# Designing a minibinder for 6-carboxy-5,6,7,8-tetrahydropterin synthase

Target, bacterial 6-carboxy-5,6,7,8-tetrahydropterin synthase: MKKRLTKIELFKQAMNFSAGHFTIFSDSERENLHGHSFSVYVMFEAEVTNNGMTFDYGIYKEIILNICQFLDEVFLLPLKNPYLKIEEFDEYIYALFNGGKEKIPFLKRDVKLLPVRNITVEELSHWFLQQLLVNVQENQEHLIQTIEVKIFSGPGQSGSSFWSKK

Starting binder, 76 residues: MTPEEIGRRFLELLLQGKSYQEIKEELAGAMDPEDLEELVDQFYPIPLENASPEQAERVLRNMVRRIRELEERRRQ

This is the structural model for those sequences.
Amino acid sequence: MKKRLTKIELFKQAMNFSAGHFTIFSDSERENLHGHSFSVYVMFEAEVTNNGMTFDYGIYKEIILNICQFLDEVFLLPLKNPYLKIEEFDEYIYALFNGGKEKIPFLKRDVKLLPVRNITVEELSHWFLQQLLVNVQENQEHLIQTIEVKIFSGPGQSGSSFWSKK
Amino acid sequence: MTPEEIGRRFLELLLQGKSYQEIKEELAGAMDPEDLEELVDQFYPIPLENASPEQAERVLRNMVRRIRELEERRRQ
């Protein structure tokens, strides 16, 4: 039988997280601290089986919501930006910028450190996609052709990352 | 260390809440440094605190598969 592909889109109102951040532009320029209510869209392109179904994607709704909860109500800092140094001391995290001339203190509980270059929708969608991929069930993997994660920082402003089956 | 040993140690460190730098230091020498950084970047800091044993096992299998892929890539 010919394989038919379909797209399953998961874009529930609850798939969001509110987080603080700033974008870094250079060794001496960055945004002030601010935040967004980020929204998350996930799409699976998958084979439709002979029973007219793809797979039980309900488990992925739960995984997406758990990742969103992990990112919610925190300040996000990038571990891989060449212009930002992260120092930990006791219960504090310090973000050093502008050659150490700027030092921003945080409590550890208020911060999530991500292995990304910048806290942008480009990097967040990539990181989110990686967390989703490490949770894909082996018995469903053969049916999935593509996964897209799109993250909105506001209405009409987003970035996407894609995984494709080799 | 075998890919399974590396994966088990990495998962253990994640479950212990070790920092990004602590994980890289602990696993130093087990893999090529560039491959190790790529591996850690992919899995850190996966939210495993509420993970079921089944979820943790699935993550481990995916880690081991990724480690084997990186080793194969390096041989080419």

The target site includes a loop patch (Leu79, Lys80, Pro115), a largely hydrophobic helical surface (Ile67, Phe70, Trp127, Val134) and a polar edge (Asn135, Gln137, Glu138, Glu141). The binder meets it with helices 2, 3 and 4 and the loop after helix 3. Below, residues are the binder's unless marked as the target's.

None of these binders has been made or assayed; all structures and binding effects are predictions. Each candidate is built on and compared with the running best, initially the starting binder.

1. Tyr20, in helix 2, rests against target Leu79 and Pro115 and hydrogen-bonds to target Lys80. Is Tyr20→Met harmful or helpful? Result: Very harmful, by prediction. Methionine keeps only target Leu79, and Asp41 also loses target Pro115. A flexible chain probably covers this patch less well than a broad ring.

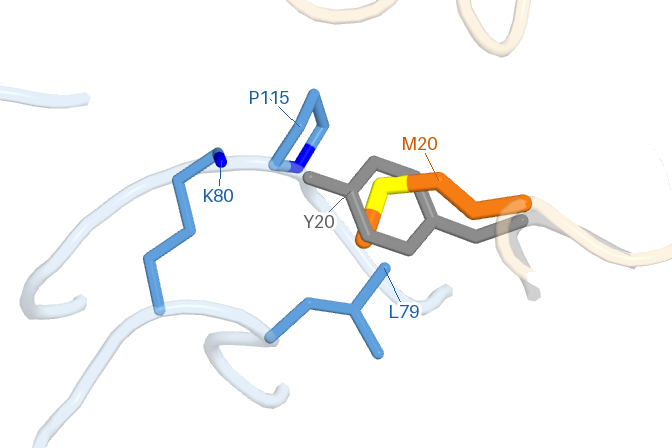
Tyr20→Met with target Leu79, Lys80 and Pro115; the old side chain is gray, the new one orange and target residues blue. These views use one predicted model apiece and draw its polar contacts as dashes; the description keeps to bonds found in a majority of the models.

2. Leu15, in helix 1, has no lasting target contact. Does Leu15→Val leave binding intact? Result: Yes, predicted binding is essentially untouched. Valine also stays off the target, which likely explains the tie. The mutation is not kept.

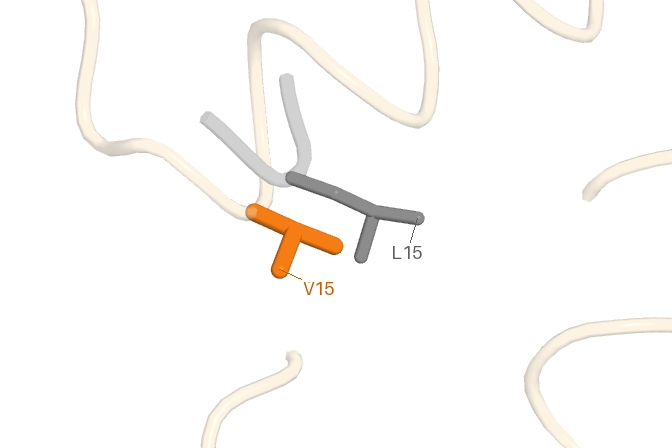
Leu15→Val, with no target residue near enough to draw.

3. Loop residue Tyr44 lies against target Leu79 and Pro115, and its backbone hydrogen-bonds to target Trp127. Does Tyr44→Lys give better affinity than the running best has? Result: No, far poorer predicted affinity. The binder can no longer be placed reliably. A charged chain presumably suits this nonpolar patch badly.

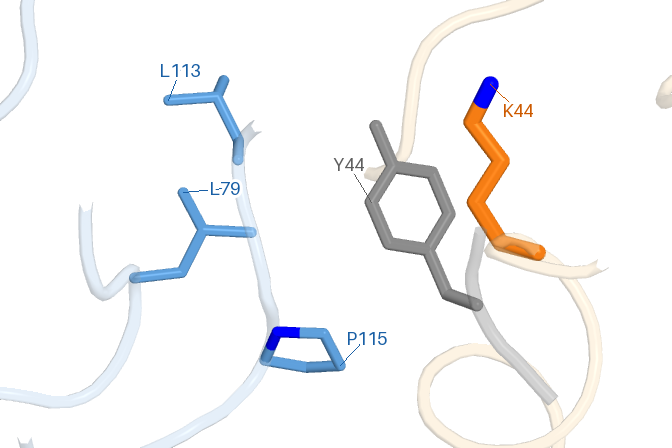
Tyr44→Lys with target Leu79, Leu113 and Pro115.

4. Loop residue Ile46 touches target Val134; Gly17 (loop) and Glu25 (helix 2) have no regular target partner. True or false: Gly17→Glu + Glu25→Asp + Ile46→Gly would cost some binding. Result: False; the candidate gains predicted binding and becomes the running best. None of the new residues holds a target contact, but Leu48 settles against target Ile67 and Phe70, while Pro47 leaves target Phe70 and Pro45 leaves target Leu114. Glycine may let the loop rearrange, though no single mutation can be credited.

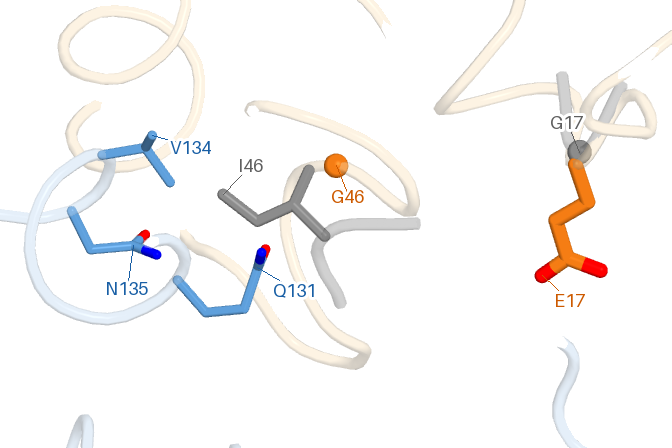
Ile46→Gly and Gly17→Glu with target Gln131, Val134 and Asn135.

5. In helix 3, Asp41 forms a salt bridge with target Lys80 and touches target Pro115, while the Gln42 backbone hydrogen-bonds to target Gln131. Loop residue Pro45 sits against target Phe70 and Trp127. Is Asp41→Arg + Gln42→Met + Pro45→Leu harmful or helpful? Result: Severely harmful, the prediction suggests. No dependable bound arrangement emerges. Repulsion from target Lys80 and loss of proline's rigidity are both plausible causes.

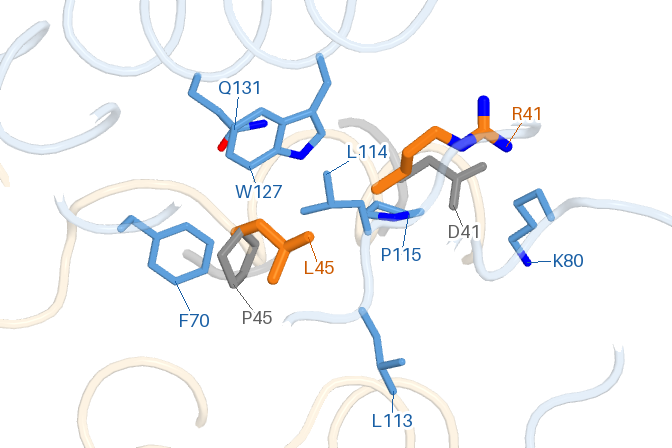
Pro45→Leu and Asp41→Arg with target residues including Phe70, Lys80, Pro115 and Trp127.

6. Arg58, in helix 4, lies along target Asn135 and Gln137. Does Arg58→Pro leave binding intact? Result: No, it impairs modelled binding. Proline only grazes target Val134, Asn135 and Gln137. Lacking a backbone NH, it may also distort the helix.

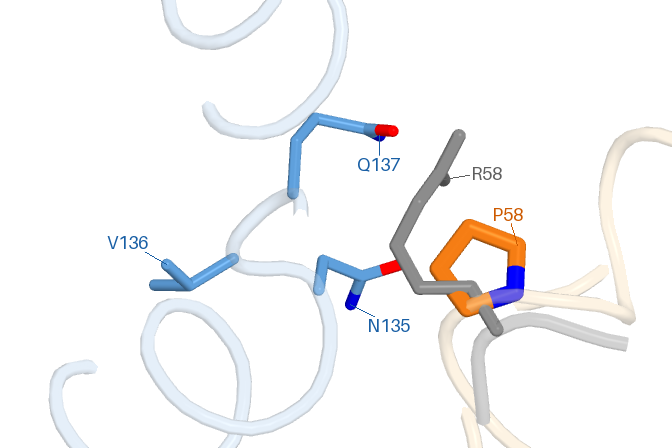
Arg58→Pro with target Asn135, Val136 and Gln137.

7. Glu37, in helix 3, forms a salt bridge with target Lys80; Pro45 meets target Phe70 and Trp127, and Arg58 meets target Asn135 and Gln137. Does Glu37→Ser + Pro45→Ile + Arg58→Glu give better affinity than the running best has? Result: No, much poorer computed affinity. The bridge disappears, Ile45 touches target Gln131 instead of the aromatic rings, and Leu48 loses its contacts. Glu58 hydrogen-bonds to the backbone of target Glu138 but sits near its negative charge. Any of these changes could contribute.

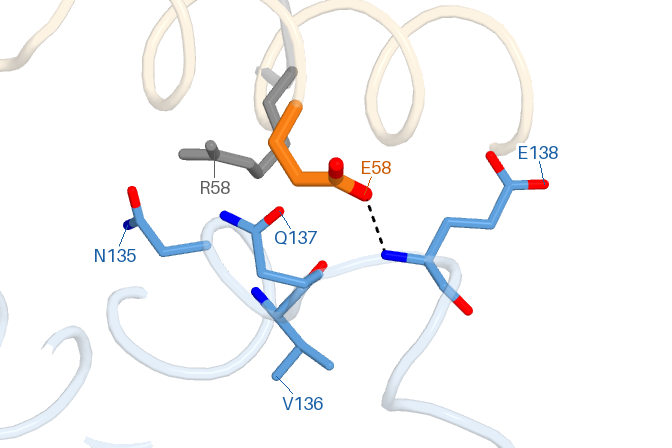
Arg58→Glu with target Asn135, Val136, Gln137 and Glu138.

8. Phe43, in helix 3, leans on target Val134. True or false: Phe43→Tyr would cost some binding. Result: False; predicted binding is retained. Tyrosine makes the same contact, so the hydroxyl seems to add nothing. Phe43 stays.

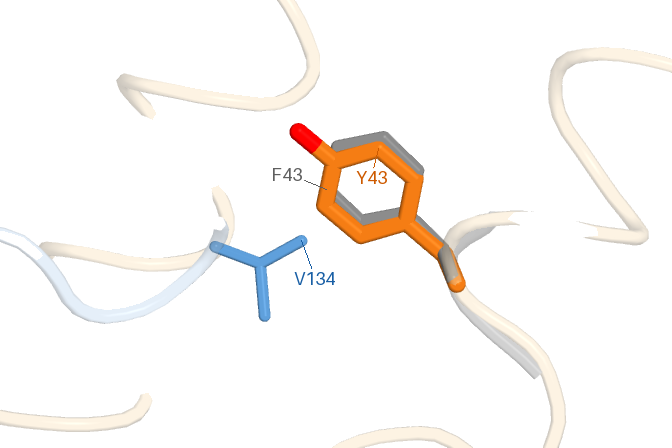
Phe43→Tyr with target Val134.

9. Loop residue Ser19 just brushes target Glu88. Is Ser19→Val harmful or helpful? Result: Harmful, as modelled. Valine presses against target Glu88 and Pro47 gains contacts, but Tyr20, Asp41 and Leu48 lose some packing. A nonpolar group beside a carboxylate may be unfavorable and shift the binder.

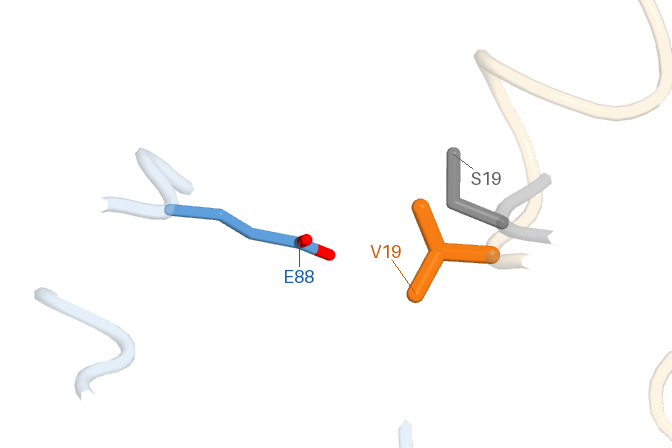
Ser19→Val with target Glu88.

10. Arg65, in helix 4, forms a salt bridge with target Glu141. Does Arg65→Lys leave binding intact? Result: Yes, computed binding is essentially unchanged. Tyr20 slips off target Pro115, but lysine preserves the bridge, suggesting that either positive residue serves. Arg65 stays.

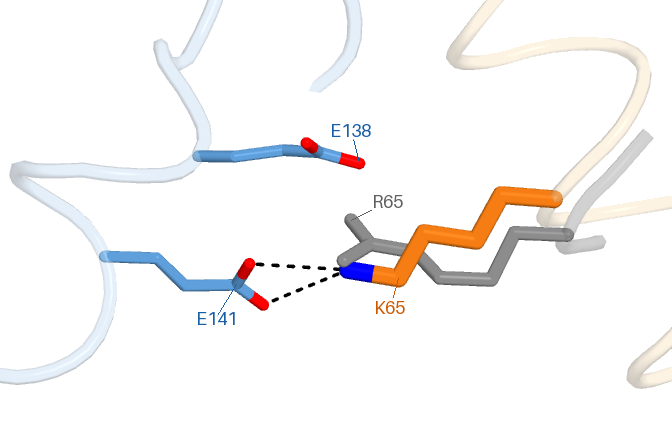
Arg65→Lys with target Glu138 and Glu141.

11. In the running best, Tyr20 covers target Leu79 and Pro115. Does Tyr20→Glu give this binder better affinity? Result: No, far poorer predicted affinity. Glutamate keeps target Leu79 and gains a salt bridge to target Lys80, but positions 20, 41 and 44 all lose target Pro115, and Lys24 nears the like charge of target Lys80. The added ion pair apparently cannot replace the ring.

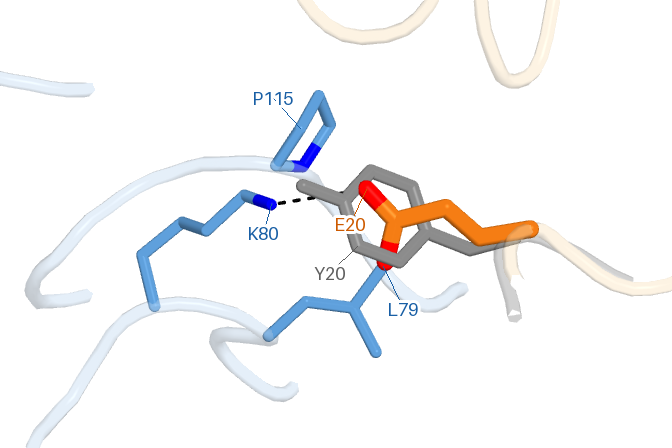
Tyr20→Glu with target Leu79, Lys80 and Pro115.

12. Tyr44 now touches target Pro115, its backbone still bonded to target Trp127. True or false: Tyr44→Val would cost some binding. Result: True, much predicted binding is lost. Valine makes no persistent contact, and Leu48 gives way to Pro47 at target Ile67 and Phe70. With lysine also failing, this position probably needs the ring's size and shape as well as a nonpolar surface.

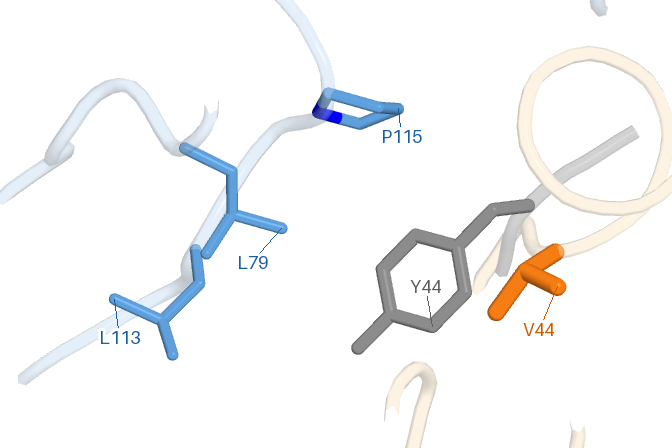
Tyr44→Val with target Leu79, Leu113 and Pro115.

13. Arg58 still rests on target Asn135 and Gln137. Does Arg58→Thr give better affinity than the running best has? Result: Yes, better predicted affinity, making this candidate the running best. Threonine touches the same residues, so the contacts do not explain the gain. Perhaps a short polar chain gives up less freedom on binding.

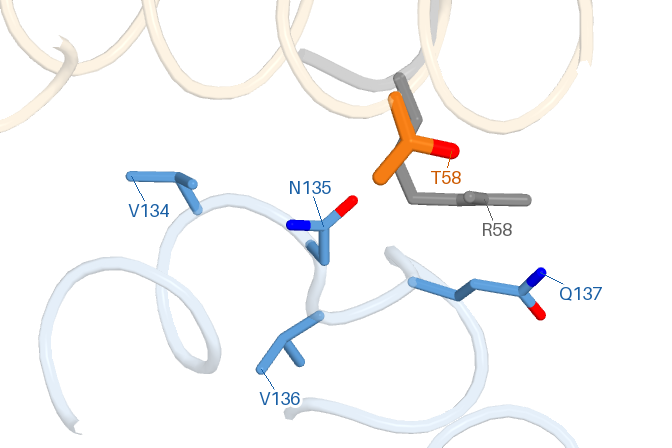
Arg58→Thr with target Val134, Asn135, Val136 and Gln137.

14. Ser52 (loop), Ala56 and Glu71 (both helix 4) make no sustained target contact. Is Ser52→Pro + Ala56→Lys + Glu71→Arg harmful or helpful? Result: Neither, by prediction, and the mutations are not kept. The new residues also stay clear. Leu48 loses target Asn66, Ile67 and Phe70, possibly offset by Pro47 reaching target Phe70 and the Gln42 backbone bonding to target Gln131.

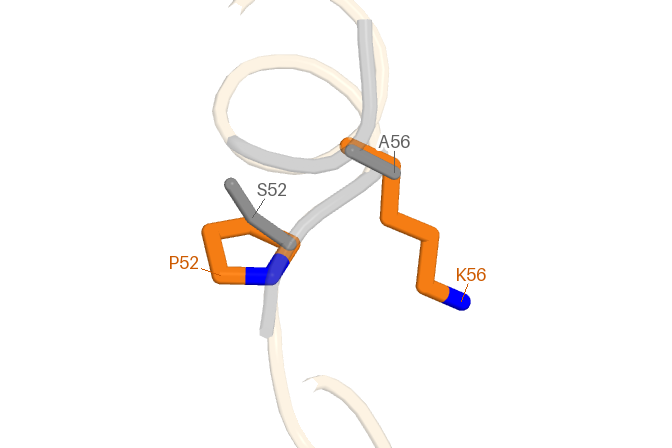
Ser52→Pro and Ala56→Lys, with no target residue near enough to draw.

15. Gln55, in helix 4, only skims target Ile63 and Asn135. Does Gln55→Phe leave binding intact? Result: No, it is expected to impair binding. The ring reaches target Ile59 and Ile63, and nearby loop prolines gain contacts, but Leu48 leaves target Asn66, Ile67 and Phe70. The new packing may displace a better fit.

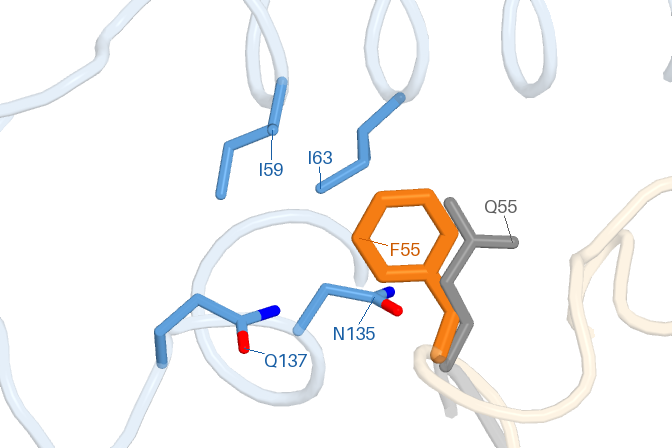
Gln55→Phe with target Ile59, Ile63, Asn135 and Gln137.

16. Ser19 now has no stable target contact. In helix 4, Arg61 forms a salt bridge with target Glu138, and Asn62 hydrogen-bonds to the backbone of target Val134 and Val136. True or false: Ser19→Thr + Arg61→Glu + Asn62→Thr would cost some binding. Result: True, predicted binding drops. Thr19 grazes target Glu88, Glu61 loses the bridge, and Thr62 holds only target Val134. Arg65 picks up target Glu138 and Asn50 bonds to target Gln69, apparently without compensating. The charge reversal is a likely contributor, but its effect is not isolated.

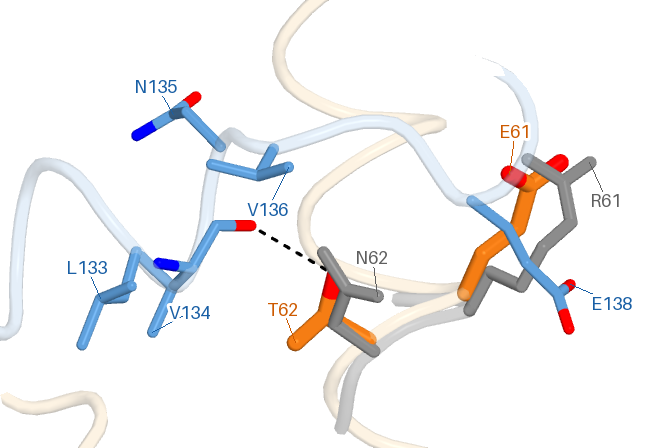
Asn62→Thr and Arg61→Glu with target residues including Val134, Val136 and Glu138.

The best design overall is candidate 13, carrying Gly17→Glu + Glu25→Asp + Ile46→Gly + Arg58→Thr. It is predicted to bind far better than the start, with a confidently modelled interface.

Final sequence: MTPEEIGRRFLELLLQEKSYQEIKDELAGAMDPEDLEELVDQFYPGPLENASPEQAETVLRNMVRRIRELEERRRQ

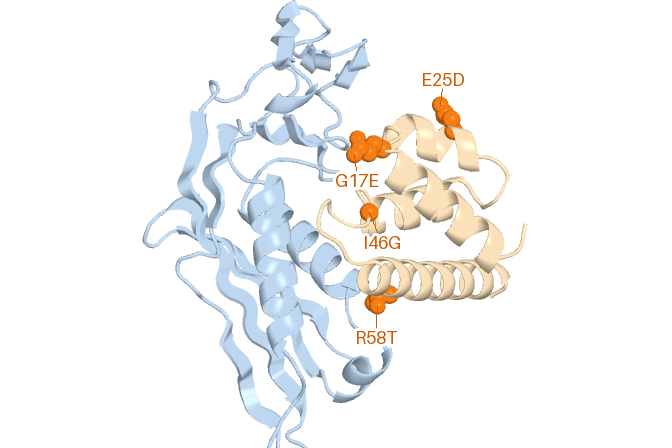
The final complex, target pale blue and binder pale orange, with side chains that differ from the start as orange spheres.

At the target's loop patch, the predictions favor tyrosines at binder positions 20 and 44, with acidic Glu37 and Asp41 facing target Lys80. On the hydrophobic surface, they favor Phe or Tyr at 43 against target Val134, Pro45 against target Phe70 and Trp127, and a loop that brings Leu48 onto target Ile67 and Phe70, possibly helped by Gly46. Along the polar edge, they favor compact Thr58, Asn62 bonding to the target backbone, and positive residues at 61 and 65 opposite target Glu138 and Glu141. The evidence for positions 37, 41, 45, 46, 61 and 62 is less direct, since they change only in combinations.

The predictions argue against replacing either tyrosine with a smaller or flexible chain, and against proline at 58, valine at 19 and phenylalanine at 55. Every combination that reverses an interface charge also fares worse. A new contact is no guarantee of better predicted binding when it disturbs packing elsewhere.